Tuning a nanobody against a Cytophagia methyltransferase

The surface this nanobody covers is a patch of strands and neighbouring loops on its target, a methyltransferase from Cytophagia. Tyrosines and isoleucines lie there among lysines, an arginine and a few other polar residues.

Target sequence, possibly a single domain: MALKIISTSDGSHSIYNDEIHETYHSVHGSINESNHVYINSGLKYFLDQEKKKKVAVLEIGFGTGLNFLLLNNYINKTEQKVYYYTIEPYPLPEEILKKLNHVSILGNKTKDIFKTIHKSEEKNIRIGENIIFKKSRVCLEEISLEKNSFDIIFFDAFAPSKQPDIWSLQNLSKVYGSMKKNGVLVTYCSSSKFKKSLTDIGYDIEVLSGPIGKKEMVRATKR

Starting nanobody: QVQLQESGGGLVQAGGSLRLSCAASGNLSSFDVVGWYRQAPGKERELVASIWFPGWTDYADSVKGRFTISRDNAKNTVYLQMNSLKPEDTAVYYCAAQSEGSDNVDFKDLSSVSYWGQGTQVTVSS

Predicted complex (target, then binder):
């Protein structure tokens, strides 16, 4: 079997892919990593900087859907409206999804949302009052992205050593073009090659303290 | 009280191109989605293309690769560029918009549409 449920250091589950020897989330804490990198350093940071009622998020690598579940929990406490577009060419099988403890940790009230976001493909759906969600199976290399569309990028693909093509200059340039002025990209990845690619494209980068178990993460702004 | 006004329809030979425009009387930002429907004689009205507030687009399978939806937010105008036109593209084309906050976000569902334009005829001759 290629996919295995594993426990991480914060008690939340992740998934190990035996064929590529990679995890979907940090072994040092799935929820801790998602909160630190994507929610706190990305979403909350952007909302603190900008007075926008409507915010567009592009996610590269839907995976288990954990970033979305955490975003939804935060957004439900606000008046913000979010348009969430996520790209996942390789959705997880239902049998593996049923074994994840993310719903039980985040509260059983997220159960229907979790099922809905994993079942939905290529459709615009409403999640609660504040979120319009779309998940696409078209890979980043092939997907068409409108220019100046997204405020926040969650770049959460497998590590460059495992999936180098997703992190290509061409893909990073496509994402840059899709970002609005003052938009932010956040990612766990802080490799020297990646940071150079972002700088060469024109991002204004910040190297931030990483989540538990990692030294660094990156936030990149389109000025 | 929102008004949508289409223009750019007409007669064109197969293989030709047309560009439709839809001018809105208000800000496009007041809509979750704006798009184009079409209705051929004897057929049901169907969604052709849509552009959502952030900028992502959706297309009917029958027009993918040939039609492109775009917008100019400063002009409150949405466009449909129609290339490689076929006789089966002959229809009345309607601009349609869904108000922000609508409960039904399935824009393929006619009941999800808040505002309709008057329609513009496109005729593709053999």
């Amino acid at each position: 079997m290629a996919l295995k449920i594993i426990s991480t250091s914060d008690g939340s589950h992740s998934i190990y892919n035996d064929e590529i020897h990679e995890t979907y989330h940090s072994v040092h804490g799935s929820i801790n990593e998602s909160n630190h990198v994507y929610i706190n350093s990305g979403l909350k940071y952007f909302l603190d900087q900008e007075k926008k009622k409507k915010v567009a998020v592009l996610e590269i690598g839907f995976g288990t859907g954990l970033n979305f579940l955490l975003l939804n929990n935060y957004i439900n406490k606000t008046e913000q409206k979010v348009y969430y577009y996520t790209i996942e060419p390789y959705p997880l099988p239902e049998e593996i999804l049923k074994k994840l403890n993310h719903v039980s940790i985040l509260g059983n009230k997220t159960k229907d949302i979790f099922k809905t976001i994993h079942k939905s493909e290529e459709k615009n759906i409403r999640i609660g009052e504040n979120i319009i969600f779309k998940k696409s199976r078209v890979c980043l290399e092939e997907i068409s992205l409108e220019k100046n569309s997204f405020d926040i990028i969650f770049f959460d693909a497998f590590a460059p050593s495992k999936q180098p093509d997703i992190w290509s200059l061409q893909n990073l340039s496509k994402v840059y073009g899709s970002m609005k002025k003052n938009g932010v990209l956040v990612t766990y990845c802080s490799s020297s090659k990646f940071k150079k690619s972002l700088t060469d494209i024109g991002y204004d980068i910040e190297v931030l303290s990483g989540p538990i178990g990692k030294k660094e993460m990156v936030r990149a702004t389109k000025r | 009280q929102v008004q949508l006004q289409e223009s750019g329809g007409g007669l064109v030979q197969a293989g030709g191109s047309l560009r439709l425009s839809c001018a809105a009387s208000g800000n496009l930002s007041s809509f979750d989605v704006v798009g184009w429907y079409r209705q051929a004689p004897g057929k049901e009205r169907e969604l052709v293309a849509s552009i959502w507030f952030p900028g992502w687009t959706d297309y009917a399978d029958s027009v993918k690769g040939r039609f492109t939806i775009s917008r100019d937010n400063a002009k409150n105008t949405v466009y449909l560029q129609m290339n490689s036109l076929k006789p089966e593209d002959t229809a009345v084309y309607y601009c349609a918009a869904q108000s922000e906050g609508s409960d039904n976000v399935d824009f393929k569902d006619l009941s999800s549409v808040s505002y309709w334009g008057q329609g513009t005829q496109v005729t593709v001759s053999s």

Every structure and binding outcome here is computed, and none has been measured. Residues are numbered sequentially along each chain, not by an antibody scheme. All swaps are in the binder, whose binding loops are CDR1, CDR2 and CDR3, and each variant is built on and compared with the best design so far.

1. Problem: What does Asp58→Ser/Asp103→Thr/Val105→Ile, spanning CDR2 and CDR3, do to the starting design? Solution: It is predicted to impair binding greatly and is set aside. Asp58 forms a salt bridge with target Lys134 and a hydrogen bond with target Asn124, and serine keeps neither. Position 103 hardly engages the target either way, while Ile105 rests on target Ile125 and Arg126 as valine does. The lost carboxylate at 58 is the likeliest cause, though it is not tested alone.

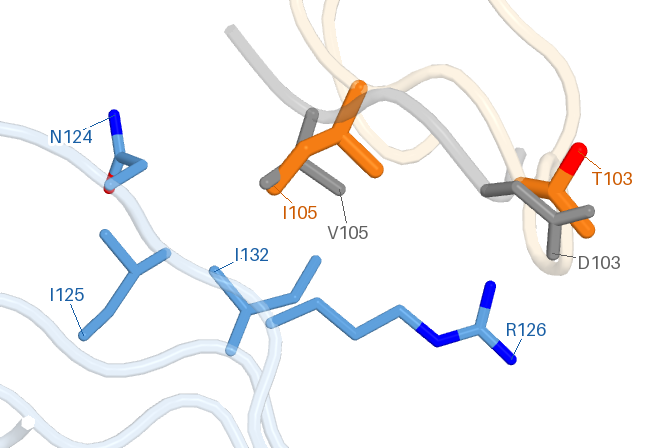
Val105→Ile and Asp103→Thr near target Ile125 and Arg126, with old side chains gray, new ones orange and target residues blue. The close-ups each come from a single predicted structure, whose polar contacts are dashed; only those that persist from model to model count as bonds in the text.

2. Problem: How does Phe53→Tyr/Trp56→Phe/Asp58→Ala fare in CDR2? Solution: Predicted binding is severely impaired, so the starting design stays. Tyr53 keeps the old contacts with target Lys54 and Tyr83. The smaller ring at 56 still meets target Tyr85 and Phe150 but loses Tyr83, Lys134 and the hydrogen bond to Asn124. Alanine also gives up the polar contacts of Asp58, so either loss, or both, may be responsible.

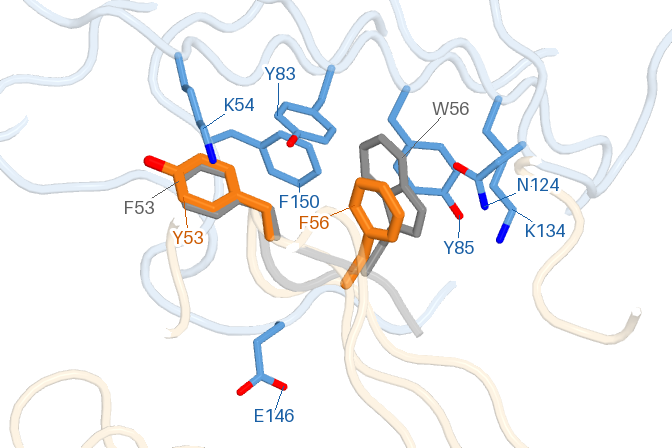
Trp56→Phe and Phe53→Tyr with target Lys54, Tyr83, Tyr85 and Phe150.

3. Problem: What follows from Asp32→Ser/Glu100→Asp/Ser102→Gly in CDR1 and CDR3? Solution: The variant is expected to impair binding sharply and is dropped. Asp32 pairs with target Lys81 and Arg126, hydrogen-bonds to Tyr83 and lies against Ile132, whereas serine only grazes Tyr83. Asp100 retains the salt bridge to target Lys54, and Gly102 the backbone hydrogen bond to target Arg126. This points toward position 32 without clearing the other swaps.

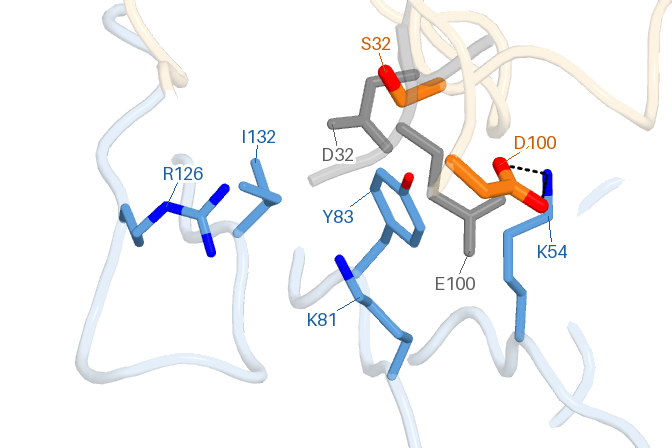
Asp32→Ser and Glu100→Asp with target Lys54, Lys81, Tyr83 and Arg126.

4. Problem: What does Glu100→Asp do alone in CDR3? Solution: It is predicted to impair binding, and glutamate stays. The shorter acid keeps the salt bridge to target Lys54 and even adds one to Lys81, so the contacts do not explain the result.

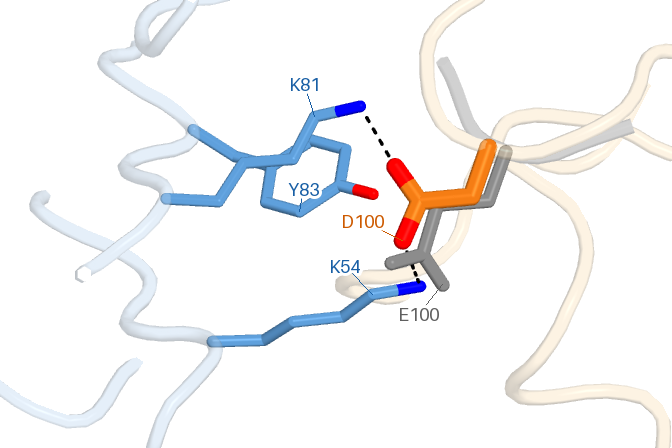
Glu100→Asp beside target Lys54, Lys81 and Tyr83.

5. Problem: How does the binder respond to Asp32→Asn in CDR1? Solution: Predicted binding improves, and Asn32 is carried forward. The amide gives up the salt bridges to target Lys81 and Arg126 but keeps the hydrogen bond to Tyr83 and the contact with Ile132. Shape and hydrogen bonding may matter more than charge here, perhaps because a neutral group is easier to withdraw from water.

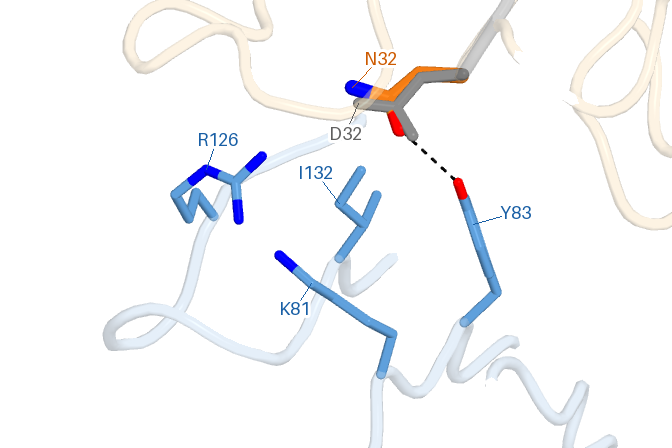
Asp32→Asn among target Lys81, Tyr83, Arg126 and Ile132.

6. Problem: What happens with Asn32→Gly at the same position? Solution: The swap is computed to impair binding heavily, so Asn32 remains. Without a side chain, the residue loses its hydrogen bond to target Tyr83 and its contact with Ile132. Binder Glu100 picks up a hydrogen bond to that tyrosine, which apparently does not compensate.

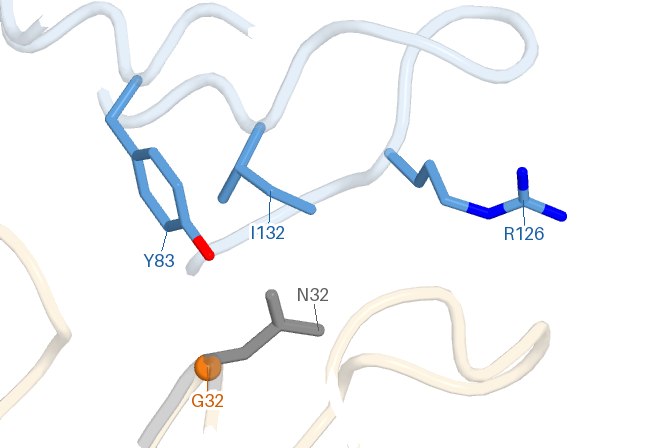
Asn32→Gly with target Tyr83, Arg126 and Ile132.

7. Problem: What comes of Phe53→Asp/Gly55→Leu/Thr57→Asn in CDR2? Solution: A large impairment of binding is predicted, and the swaps are discarded. The variant cannot be placed reliably on the target, so its contacts are unknown. Beforehand, Phe53 lies against target Lys54 and Tyr83, while Gly55 and Thr57 skim target Glu146. Losing the ring or crowding the loop could each contribute.

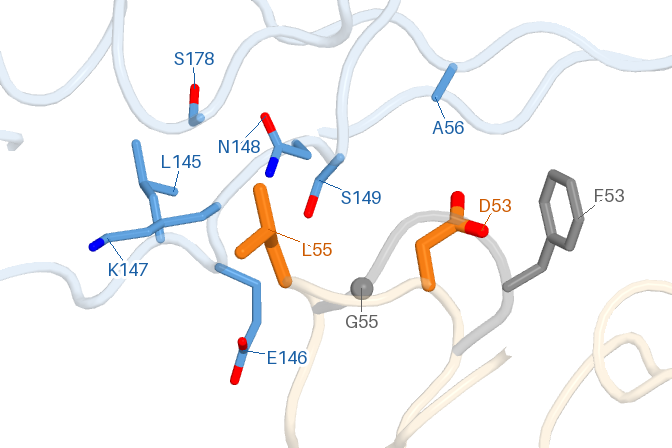
Gly55→Leu and Phe53→Asp, laid onto the earlier design's pose, near target Ala56, Glu146 and Ser149.

8. Problem: What is the effect of Val105→Ile by itself in CDR3? Solution: Predicted binding is essentially unchanged, and valine stays. Isoleucine keeps the contacts with target Ile125, Arg126 and Ile132 and also reaches Asn124, to no clear benefit. This suggests that the first variant suffers from its other swaps.

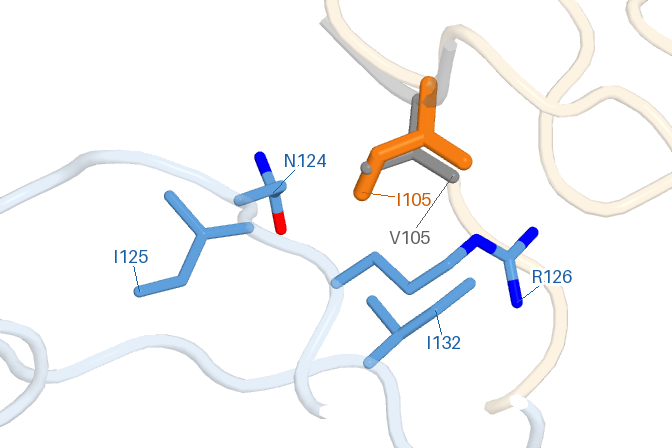
Val105→Ile against target Asn124, Ile125, Arg126 and Ile132.

9. Problem: How does Pro54→Gly play out in CDR2? Solution: It is predicted to improve binding, and Gly54 joins the best design so far. Proline sits against target Ala56 and Tyr83, with a backbone hydrogen bond to Ser149, while glycine only brushes them. However, binder Asn32 now leans on target Tyr83, binder Ile51 meets target Glu146, and Arg71 of the binder's framework hydrogen-bonds to target Ser149. A smaller, more flexible residue may let its surroundings settle closer.

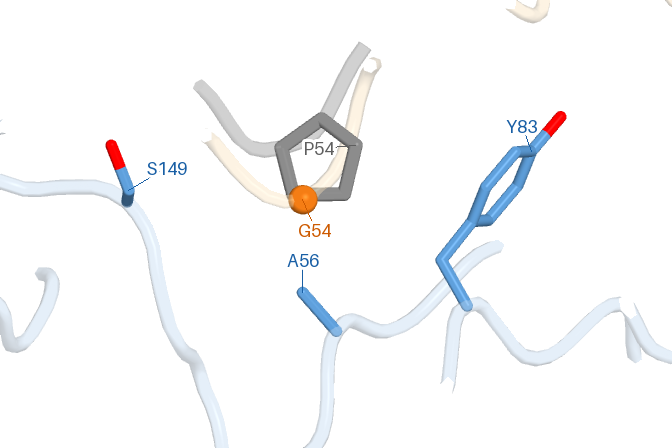
Pro54→Gly near target Ala56, Tyr83 and Ser149.

10. Problem: What does Trp56→Ser do in the same loop? Solution: Modelled binding is greatly impaired, so tryptophan is retained. Its indole spans target Tyr83, Tyr84, Tyr85, Lys134 and Phe150, and the residue hydrogen-bonds to Asn124. Serine hydrogen-bonds to target Tyr83 and Lys134 but covers only Tyr83 and Tyr85, and binder Asn32 loses its hold on target Tyr83. New polar contacts seem a poor substitute for a broad aromatic face.

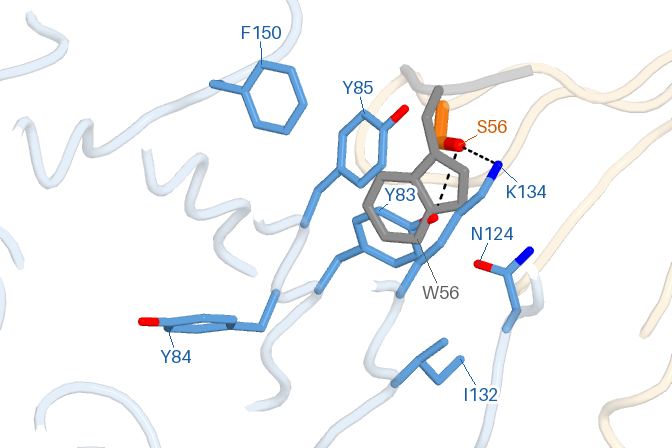
Trp56→Ser with target Tyr83, Tyr84, Tyr85, Lys134 and Phe150.

11. Problem: Where does Ser30→Asp/Asp103→Glu/Lys108→Thr, in CDR1 and CDR3, lead? Solution: Binding is expected to improve, and all three swaps are kept. Before and after, position 30 only grazes target Lys54, 103 only grazes target Arg126, and 108 makes no lasting contact. Direct contacts therefore offer no explanation. A more negative binder may suit this lysine-rich surface, but no single swap can take the credit.

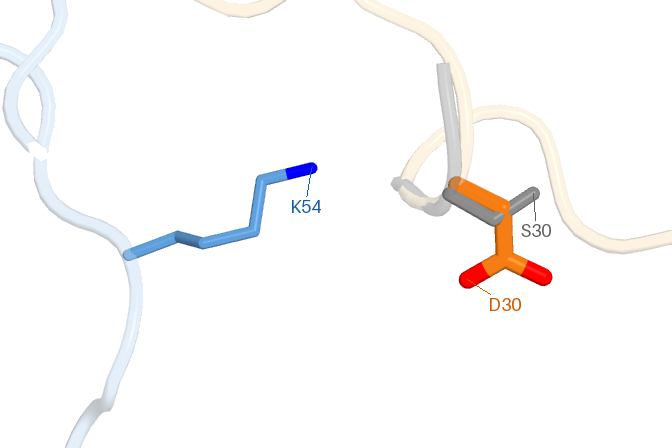
Ser30→Asp beside target Lys54.

12. Problem: How does Ile51→His/Trp52→His/Gly101→Tyr fare across CDR2 and CDR3? Solution: It is predicted to impair binding and is not adopted. His51 adds a hydrogen bond to target Glu146. His52 trades tryptophan's packing against target Asn124 and Ile132 for contact with Tyr85 and a hydrogen bond to Asn124, while position 101 stays peripheral. Binder Trp56 shifts from target Tyr83, Tyr84 and Asn124 toward Ile87 and Ser136, a disturbance that may outweigh the new bonds.

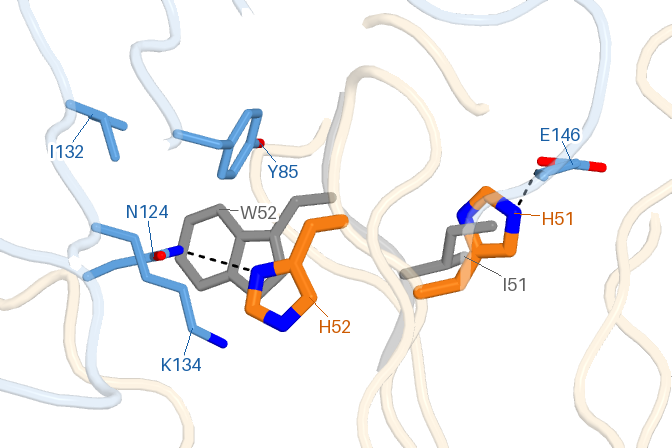
Trp52→His and Ile51→His with target Tyr85, Asn124, Ile132 and Glu146.

13. Problem: What results from Asn32→His/Gly55→His/Ser102→Thr, one swap in each loop? Solution: Computed binding is badly impaired, and the variant is dropped. The nanobody docks differently, with His32 leaving target Tyr83 and Ile132 for Arg126 and Glu129, and His55 meeting target Lys54. Position 102 loses its backbone hydrogen bond to target Arg126. The larger side chains may not fit the earlier arrangement, though their effects cannot be separated.

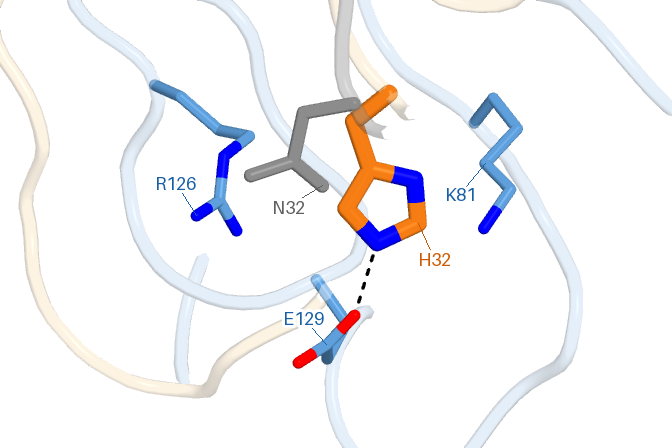
Asn32→His, with the old binder laid onto the new pose, near target Lys81, Arg126 and Glu129.

14. Problem: What does Phe31→Gln do in CDR1? Solution: The swap is predicted to impair binding severely, so Phe31 stays. The ring makes only glancing contact with target Lys54 and Tyr83, yet the glutamine variant finds no dependable placement. Those contacts hardly account for this, and the ring may instead support the shape of its own loop.

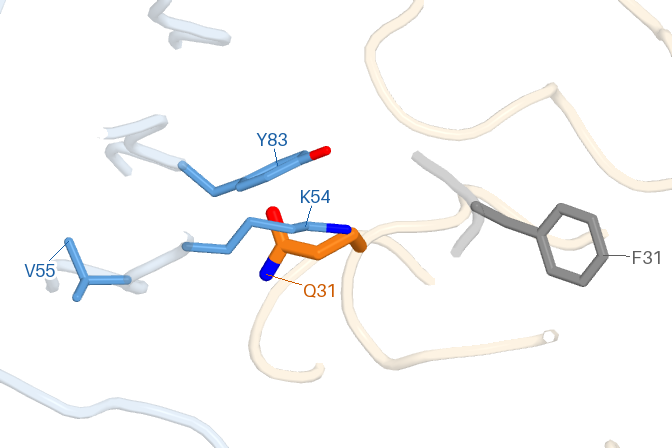
Phe31→Gln, laid onto the earlier design's pose, near target Lys54, Val55 and Tyr83.

15. Problem: What about Asn32→Leu/Gly55→Tyr/Glu100→Val, spread over the three loops? Solution: Predicted binding is strongly impaired, and none of the swaps is kept. No trustworthy complex emerges, so any explanation rests on chemistry. Leucine's side chain cannot hydrogen-bond to target Tyr83, valine cannot form the salt bridge to target Lys54, and tyrosine may crowd target Glu146 and Ser149.

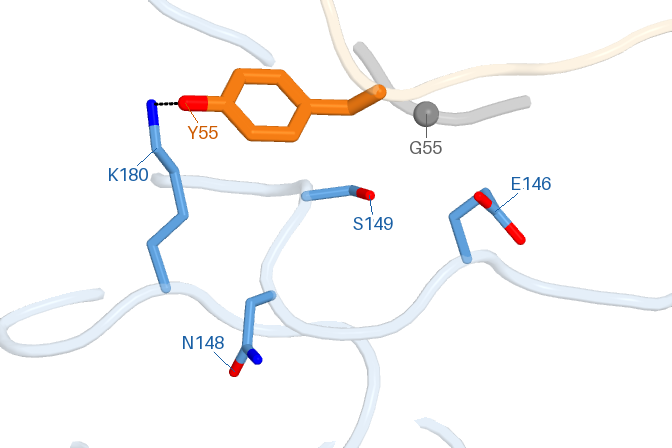
Gly55→Tyr with target Glu146, Asn148, Ser149 and Lys180.

16. Problem: How does the binder take Gly54→Glu in CDR2? Solution: It is expected to impair binding greatly, and glycine remains. Where glycine makes only faint contact, glutamate reaches target Lys54 and forms a salt bridge and a backbone hydrogen bond with Lys180, but also approaches the like charge of Asp151. The contacts that binder Asn32, Ile51 and Arg71 gain with glycine disappear. Repulsion and added bulk plausibly cost more than the salt bridge returns.

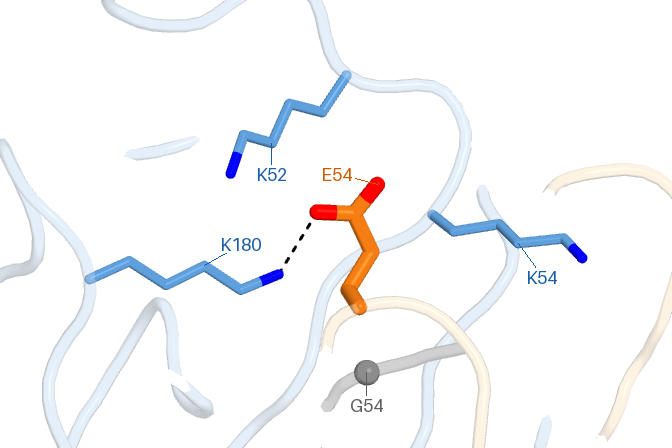
Gly54→Glu, with the old binder laid onto the new pose, near target Lys52, Lys54 and Lys180.

17. Problem: What does Phe53→Tyr/Asp58→Glu/Val105→Tyr bring to CDR2 and CDR3? Solution: Binding is predicted to be impaired, so the best design so far stands. Each residue keeps its partners, while Tyr53 adds a hydrogen bond to target Lys180, Glu58 rests against target Lys134, and Tyr105 reaches target Asn124. Binder Asn32 and Glu100 gain hydrogen bonds to target Lys81, but binder Ser102 loses its backbone bond to target Arg126. That loss may matter, although the contacts give no clear explanation.

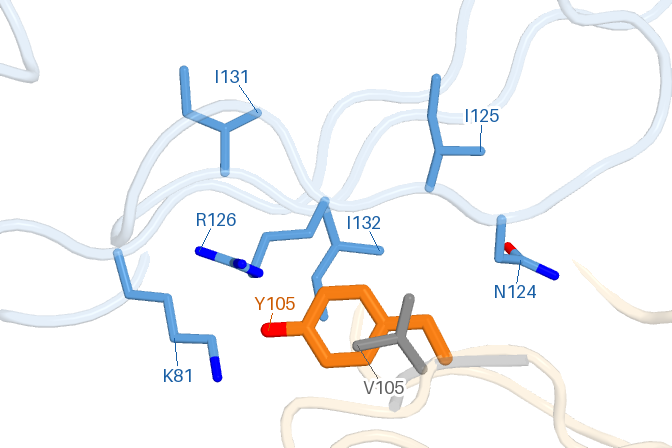
Val105→Tyr with target Asn124, Ile125, Arg126 and Ile132.

The best design overall carries Ser30→Asp/Asp32→Asn/Pro54→Gly/Asp103→Glu/Lys108→Thr. It is predicted to bind far better than the start, and its interface is modelled with confidence.

Final nanobody: QVQLQESGGGLVQAGGSLRLSCAASGNLSDFNVVGWYRQAPGKERELVASIWFGGWTDYADSVKGRFTISRDNAKNTVYLQMNSLKPEDTAVYYCAAQSEGSENVDFTDLSSVSYWGQGTQVTVSS

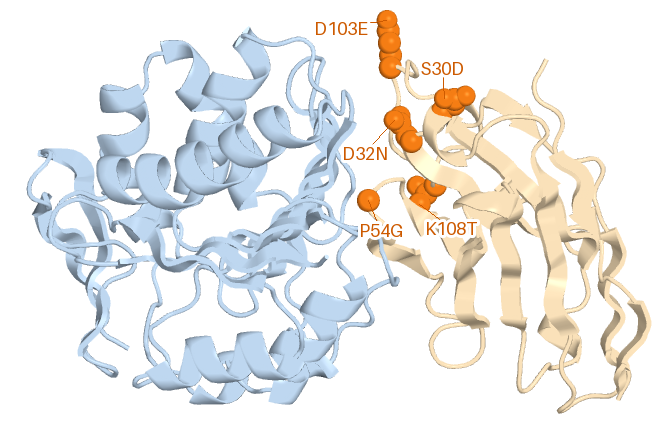
The whole final complex, with the target pale blue, the binder pale orange and side chains that differ from the start as orange spheres.

On this target, the predictions favor an aromatic CDR2 bordered by well-placed polar groups. Binder Trp56 covers the target's tyrosine-rich strand and Phe150, flanked by binder Trp52 and Phe53. Position 32 does best as asparagine, hydrogen-bonded to target Tyr83. Binder Asp58 pairs with target Lys134 and binder Glu100 with target Lys54, the longer acid being preferred at 100. Valine or isoleucine serves at 105, against target Ile125, Arg126 and Ile132.

The predictions also favor glycine at binder position 54, phenylalanine at 31 despite its scant contact, and possibly extra negative charge around the rim. They argue against stripping the side chain from 32, shrinking 56 or placing glutamate at 54. Bulk at 55 and loss of the acid at 58 also look unfavorable, though both appear only alongside other swaps. An added hydrogen bond or salt bridge is no reliable gain, especially when it displaces existing packing.